# A minibinder interface on an AlpA family phage regulatory protein

An isoleucine on a helix of the target, an AlpA family phage regulatory protein from Pseudomonadota, sits between two lysines and meets both helices of a 67-residue minibinder. The structures and binding changes described here all come from calculation, and none has been measured.

Target sequence: MQQTESNFQNHSNTPERLILLDEVESITDFKSSYIYSKIQKGEFPQPVKIGTVSRWKFSEVQNWVHTKIKGDASGKHAEVRA

Starting binder: SAELEQEIRALRMLIRAAREAIDRWERNGPEDDDDREQFRWLRRVYPKWRRWLRRVERRLAAEEAAQ

Folding the sequences together gives this model.
Amino acid sequence: MQQTESNFQNHSNTPERLILLDEVESITDFKSSYIYSKIQKGEFPQPVKIGTVSRWKFSEVQNWVHTKIKGDASGKHAEVRA
Amino acid sequence: SAELEQEIRALRMLIRAAREAIDRWERNGPEDDDDREQFRWLRRVYPKWRRWLRRVERRLAAEEAAQ
């Protein structure tokens, strides 16, 4: 049984969309100063530098946003009760 | 492409999560100022994410039509 985590080259090497600050602002509705403030506090995904330009992995930004939504909501248990 | 399909799935998850949280807030009201601020934020981003999803879906459809 193969234990290589789903052929690392094929799955992790699928081109990850790198997004610019403008796109991060559109997704989160945060201003750039606020985003960088959160980065300094370790509360937002760190950018990757491509040359002199900061970019973010789309999946990391979306995962952060999803966790923020679910973390607040799941603090009360999002069970199906009704 | 696989990239676009992954993006669509991620956006749909975000939209579903946001709708559920907004619905809960509207039913129960905010518990404190942080909760109120979070739901105000969700109401701002929810329509943006729906527009983004439509844009990505159109790009995927255009990509498939170009083959």

That isoleucine is Ile69, and binder residues Ala17, Trp41 and Leu42 start out against it. Helix 1 of the binder runs past target Gln62, His66 and Lys70, while helix 2 reaches the target's stretch from Ile27 to Phe30. In each round, a script makes one edit to the baseline, the best design so far.

## Helix 1 beside target Ile69 and Lys70

Round 1 makes the edit Glu20Val, and computed binding goes down. The binder's glutamate forms a salt bridge with target Lys70, whereas the valine variant cannot be placed on the target with confidence. Valine is uncharged and a poorer helix former, and either property could contribute.

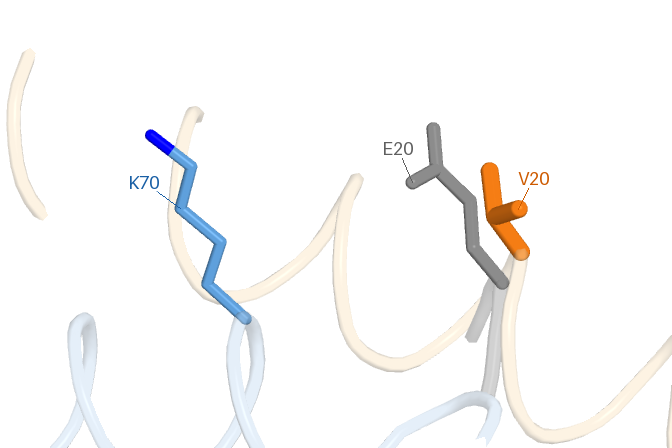
Glu20Val beside target Lys70, with the old side chain in gray, the new one in orange and the target residue in blue. These views use one predicted model apiece and draw its polar contacts as dashes; some don't hold up in repeat predictions, and the text doesn't count them.

In round 2, Ala17Gly is disfavored by the calculation. The alanine's methyl group rests on target Ile69, and without it no reliable binding arrangement emerges. Glycine probably leaves a gap and makes helix 1 more flexible.

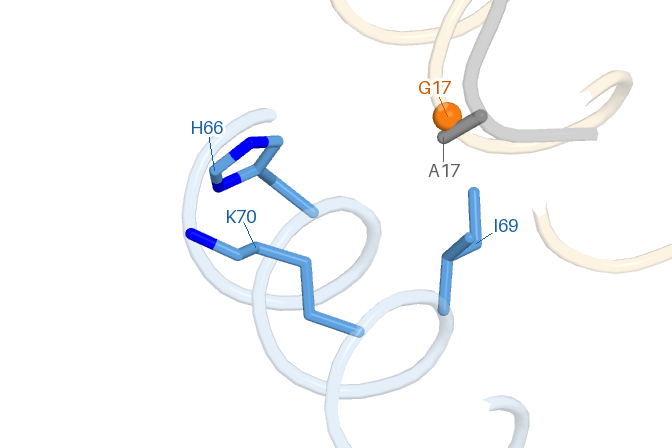
Ala17Gly with target His66, Ile69 and Lys70.

## Helix 2 near target Ile27 and Phe58

Computed binding goes up with Trp52Arg in round 3, and the edit enters the baseline. The tryptophan lies against target Ile27 and Phe58, while the arginine instead pairs with target Glu23. Binder Glu7 also loses its contact with Phe58. A flexible, charged side chain may suit this edge of the site better than a bulky ring.

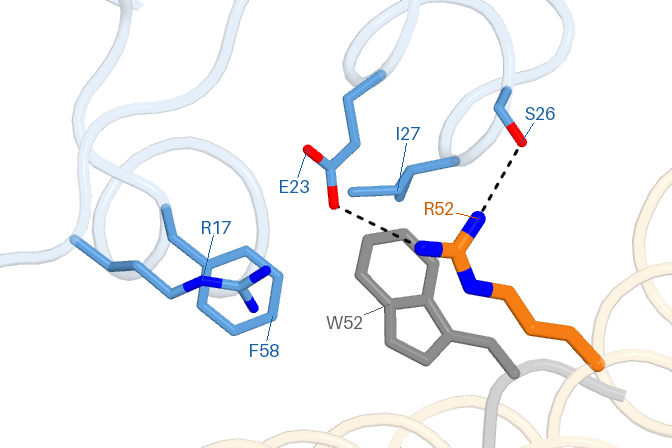
Trp52Arg among target Arg17, Glu23, Ser26, Ile27 and Phe58.

## Helix 1 along target Gln62 to Lys70

Round 4 tries Glu20Leu, which lowers computed binding. The salt bridge to target Lys70 disappears, and leucine finds no lasting partner. Since leucine forms helices readily, poor helix formation cannot explain both this result and valine's. A greasy side chain at a probably exposed position is a likelier shared cause.

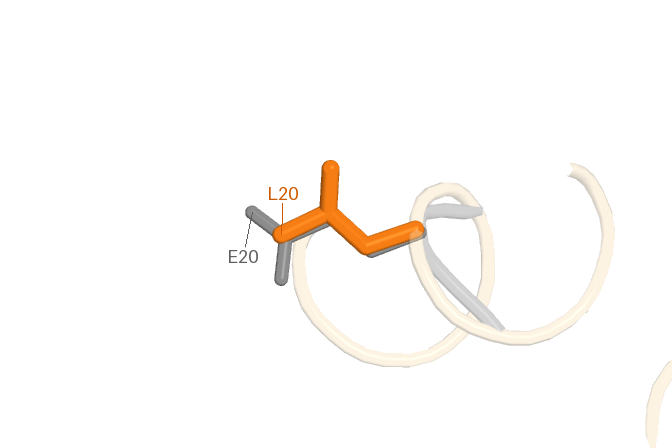
Glu20Leu, with the earlier binder overlaid on the new pose and no target residue near enough to draw.

The calculation favors Leu14His in round 5, and this edit is carried forward. Leucine touches target Val65 and His66. Histidine keeps those contacts, reaches Ile69, and both lies against Gln62 and hydrogen bonds to it. Its flat, polar ring seems well matched to a surface that mixes polar and nonpolar groups.

The binder also shifts, bringing its Glu3 against target Arg17 and its Lys48 against target Asp29. Binder Ala10 leaves target Phe58, binder Trp41 leaves target Val65, and the bridge from binder Arg52 to target Glu23 opens, so that bridge appears dispensable.

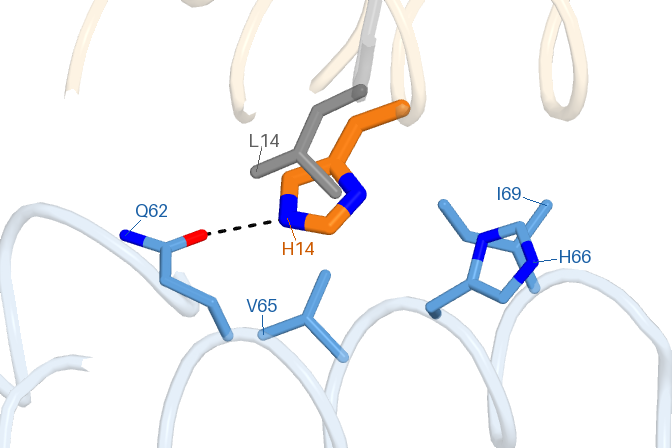
Leu14His with target Gln62, Val65, His66 and Ile69.

## The binder loop and the middle of helix 1

Glu31Ser, in round 6, leaves computed binding about level and is not kept. This loop glutamate pairs with target Lys76 in the starting design but has no stable partner in the current baseline. Serine only grazes target His77, so little seems to be lost or gained.

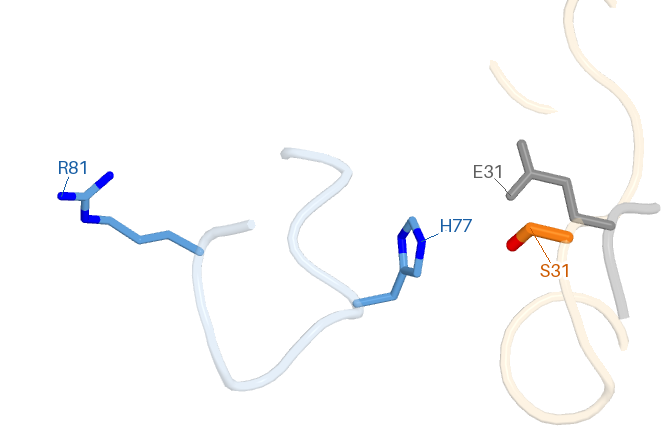
Glu31Ser with target His77 and Arg81.

Round 7 puts Ala18Leu into helix 1, and computed binding falls sharply. Alanine hardly reaches target Ile69, whereas leucine presses on it and the binder moves. Binder Leu11 and Trp41 gain contacts with target Phe58 and Trp64, respectively, and binder Ala10 trades its packing on target Gln62 for a backbone hydrogen bond. Meanwhile, binder Glu3 parts from target Arg17, and binder Met13 from target His66. The added bulk plausibly levers the helix into a poorer fit.

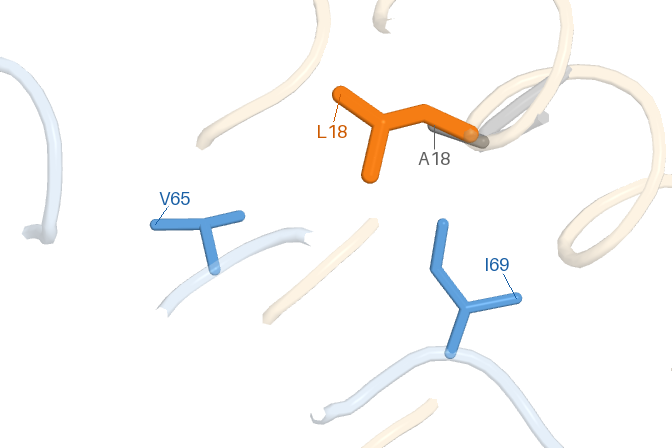
Ala18Leu with target Val65 and Ile69, the earlier binder overlaid on the new pose.

The calculation is indifferent to Glu31Ala in round 8, and the baseline stands. Neither side chain holds a contact with the target. Together with the serine result, this suggests that the loop position contributes little.

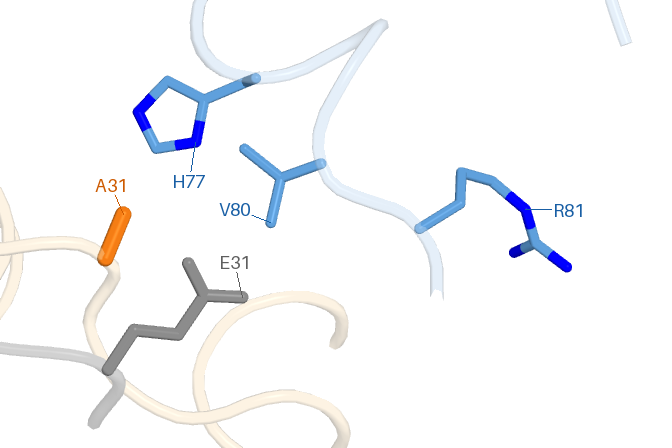
Glu31Ala with target His77, Val80 and Arg81.

With Ala17Val in round 9, computed binding goes down. Valine keeps the contact with target Ile69 and adds Lys70, and binder His14 gains a hydrogen bond to the backbone of target Gln62. Binder Arg52 regains target Glu23 but also approaches the like charge of target Arg17. These mixed changes do not clearly explain the loss. With glycine also disfavored, alanine may simply be the size that fits.

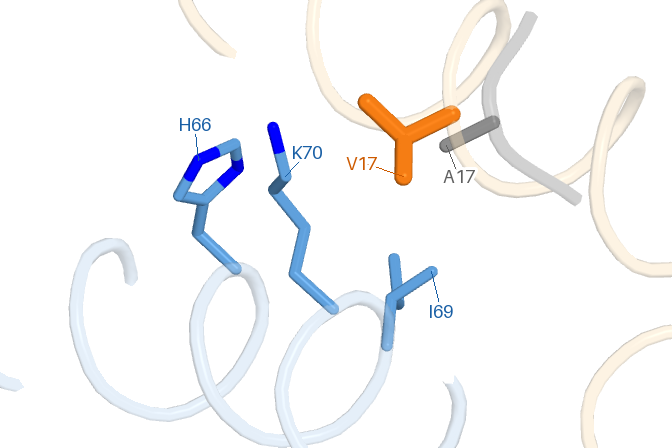
Ala17Val with target His66, Ile69 and Lys70.

## Helix 2 across target Ile27 to Phe30

Round 10 brings Trp49Tyr, which raises computed binding and joins the baseline. Tyrosine preserves the tryptophan's hydrogen bond to the backbone of target Ile27 and its contact with Val65, but gives up Ile69. As the binder resettles, its Lys48 stops packing against target Asp29 and gains a hydrogen bond to the backbone of target Ser26. The smaller ring may let helix 2 seat better while still offering a hydrogen bond donor.

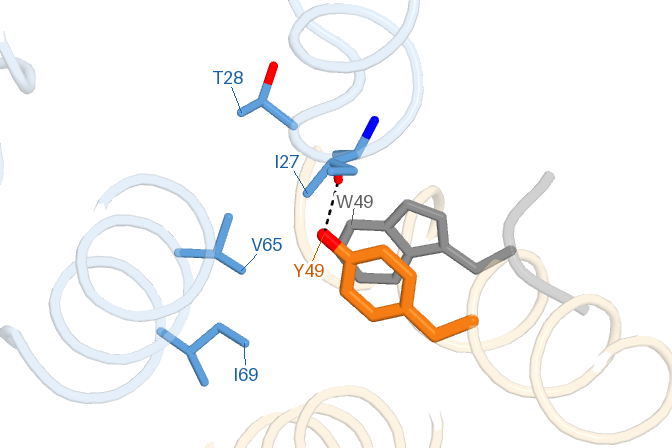
Trp49Tyr with target Ile27, Thr28, Val65 and Ile69.

Trp41Tyr, in round 11, is strongly disfavored by the calculation. This tryptophan hydrogen bonds to the backbone of target Thr28 and nestles against Phe30, Lys68 and Ile69. The variant's placement is too uncertain to assign contacts. Tyrosine probably cannot cover the same surface and reach the backbone at once, even though the same exchange suits position 49.

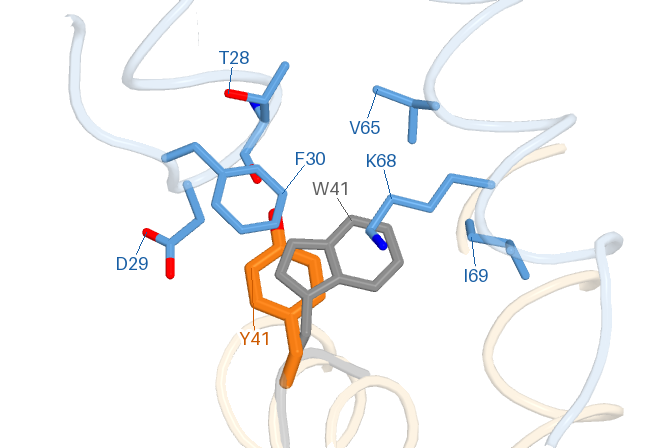
Trp41Tyr overlaid on the earlier design's pose, with target Thr28, Asp29, Phe30, Val65, Lys68 and Ile69.

Round 12 tests Tyr49Leu, and computed binding drops steeply. Leucine cannot make the hydrogen bond to target Ile27, loses Val65 and only brushes Ile69. The binder shifts, separating its Ala17 and Glu20 from target Ile69 and Lys70. Tryptophan and tyrosine both offer an aromatic ring bearing a donor, which appears to be what this position needs.

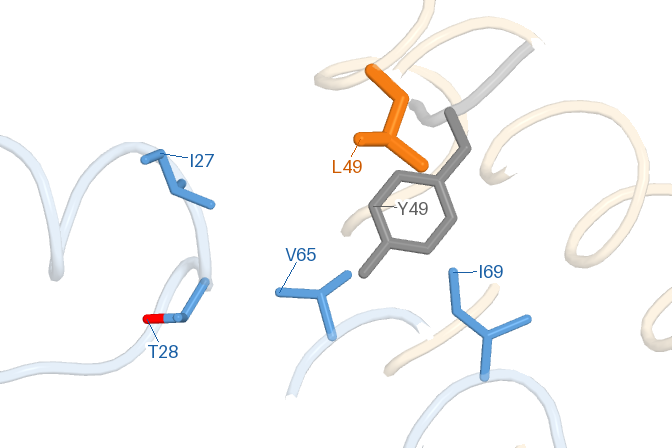
Tyr49Leu with target Ile27, Thr28, Val65 and Ile69.

Tyr46Phe makes no clear difference to computed binding in round 13 and is set aside. Neither ring engages the target consistently, so the hydroxyl seems to have no interface role. Elsewhere, the bridge from binder Glu20 to target Lys70 lapses without evident cost.

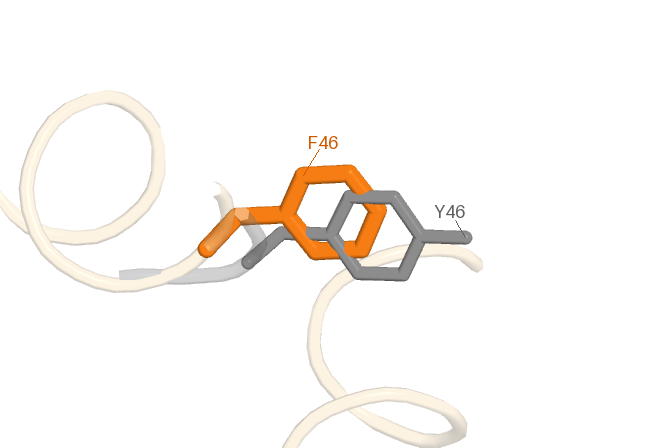
Tyr46Phe, with no target residue near enough to draw.

In round 14, Val45Ile is neither favored nor disfavored by the calculation, so valine stays. Valine skims target Thr28 and Asp29, while the larger isoleucine settles against Ile69. More contact with Ile69 is apparently not enough to improve the design.

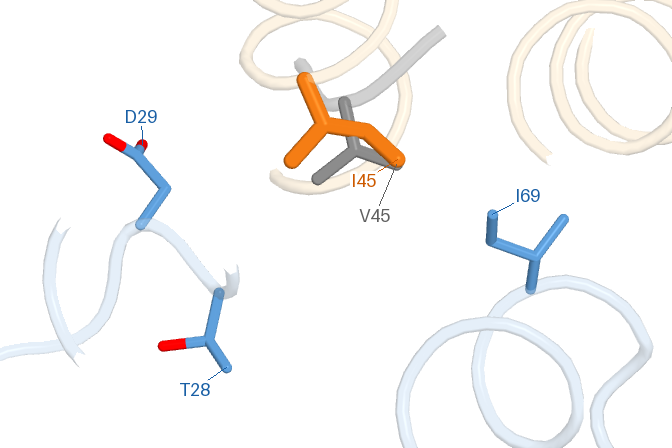
Val45Ile with target Thr28, Asp29 and Ile69.

## The flank of helix 1

Computed binding holds about steady with Glu20Lys in round 15, and the baseline keeps glutamate. Lysine forfeits the salt bridge to target Lys70 and makes no regular contact of its own. The losses with valine and leucine may therefore reflect their nonpolar character more than the missing bridge, although those rounds use earlier baselines.

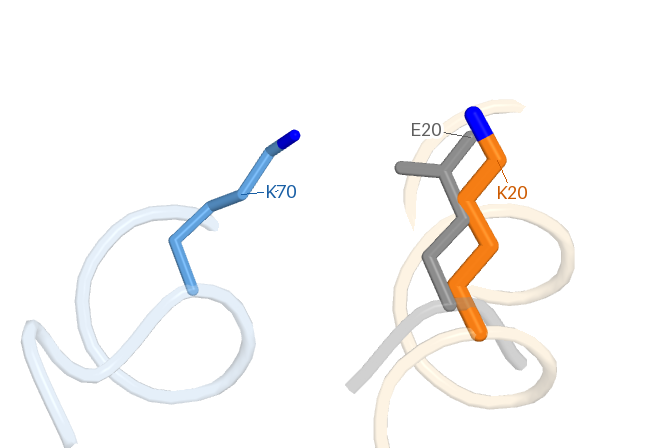
Glu20Lys beside target Lys70.

Round 16 introduces Arg9Phe, which is neutral in the calculation and is not adopted. Arginine has no persistent target contact, while phenylalanine meets Phe8 near the target's N terminus. Binder Glu20 again loses target Lys70. The contacts do not reveal whether these changes cancel or both matter little.

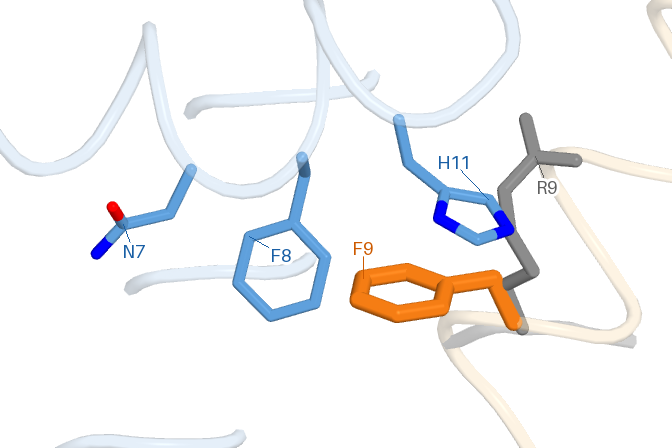
Arg9Phe with target Asn7, Phe8 and His11.

Met13Lys leaves computed binding essentially unchanged in round 17, and methionine remains. Both side chains lie against target His66, presumably because lysine's carbon chain can stand in for methionine's. The bridge from binder Glu20 to target Lys70 drops out here too.

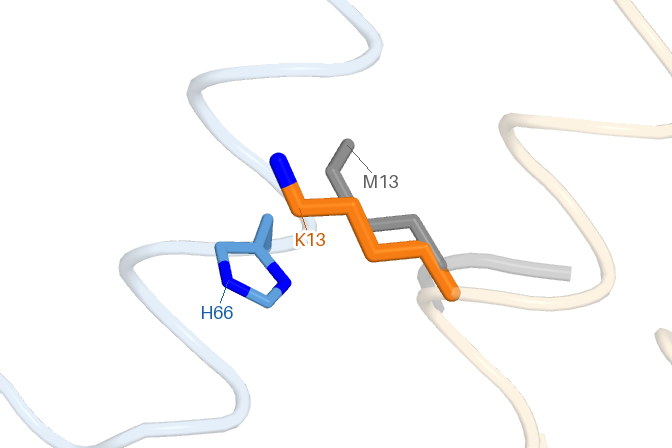
Met13Lys beside target His66.

## The whole interface

The best design is Leu14His + Trp49Tyr + Trp52Arg. Its computed binding is far above that of the start, and its interface is predicted with confidence.

Final binder: SAELEQEIRALRMHIRAAREAIDRWERNGPEDDDDREQFRWLRRVYPKYRRRLRRVERRLAAEEAAQ

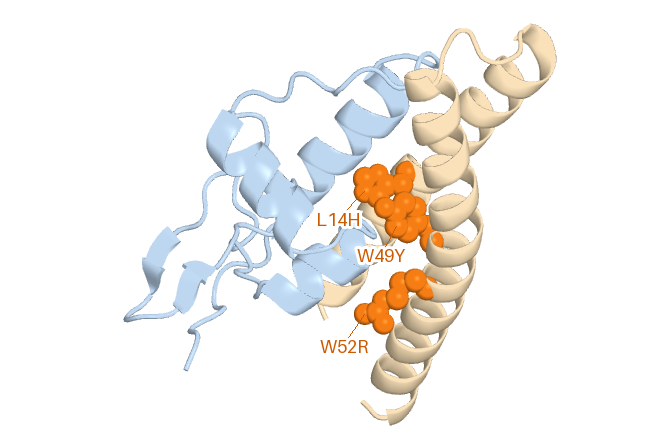
The final complex, with the target in pale blue, the binder in pale orange and the side chains of Leu14His + Trp49Tyr + Trp52Arg as orange spheres.

On this target, the predictions favor rings that both pack and hydrogen bond. On helix 2, that means Trp41 reaching the backbone of target Thr28 and Tyr49 reaching that of Ile27. On helix 1, it means His14 bonding to target Gln62 while covering Val65, His66 and Ile69. Alanine is preferred at binder positions 17 and 18, close to target Ile69.

Around this center, the predictions favor arginine over tryptophan at binder position 52 and a long side chain of either charge at 20. Binder Arg44 and Lys48 form salt bridges with target Asp29, and binder Gln38 hydrogen bonds to target Lys68, though no edit tests these residues. Binder positions 9, 13, 31, 45 and 46 tolerate the replacements tried. The predictions argue against tyrosine at 41, leucine at 18 or 49, glycine or valine at 17, and nonpolar side chains at 20.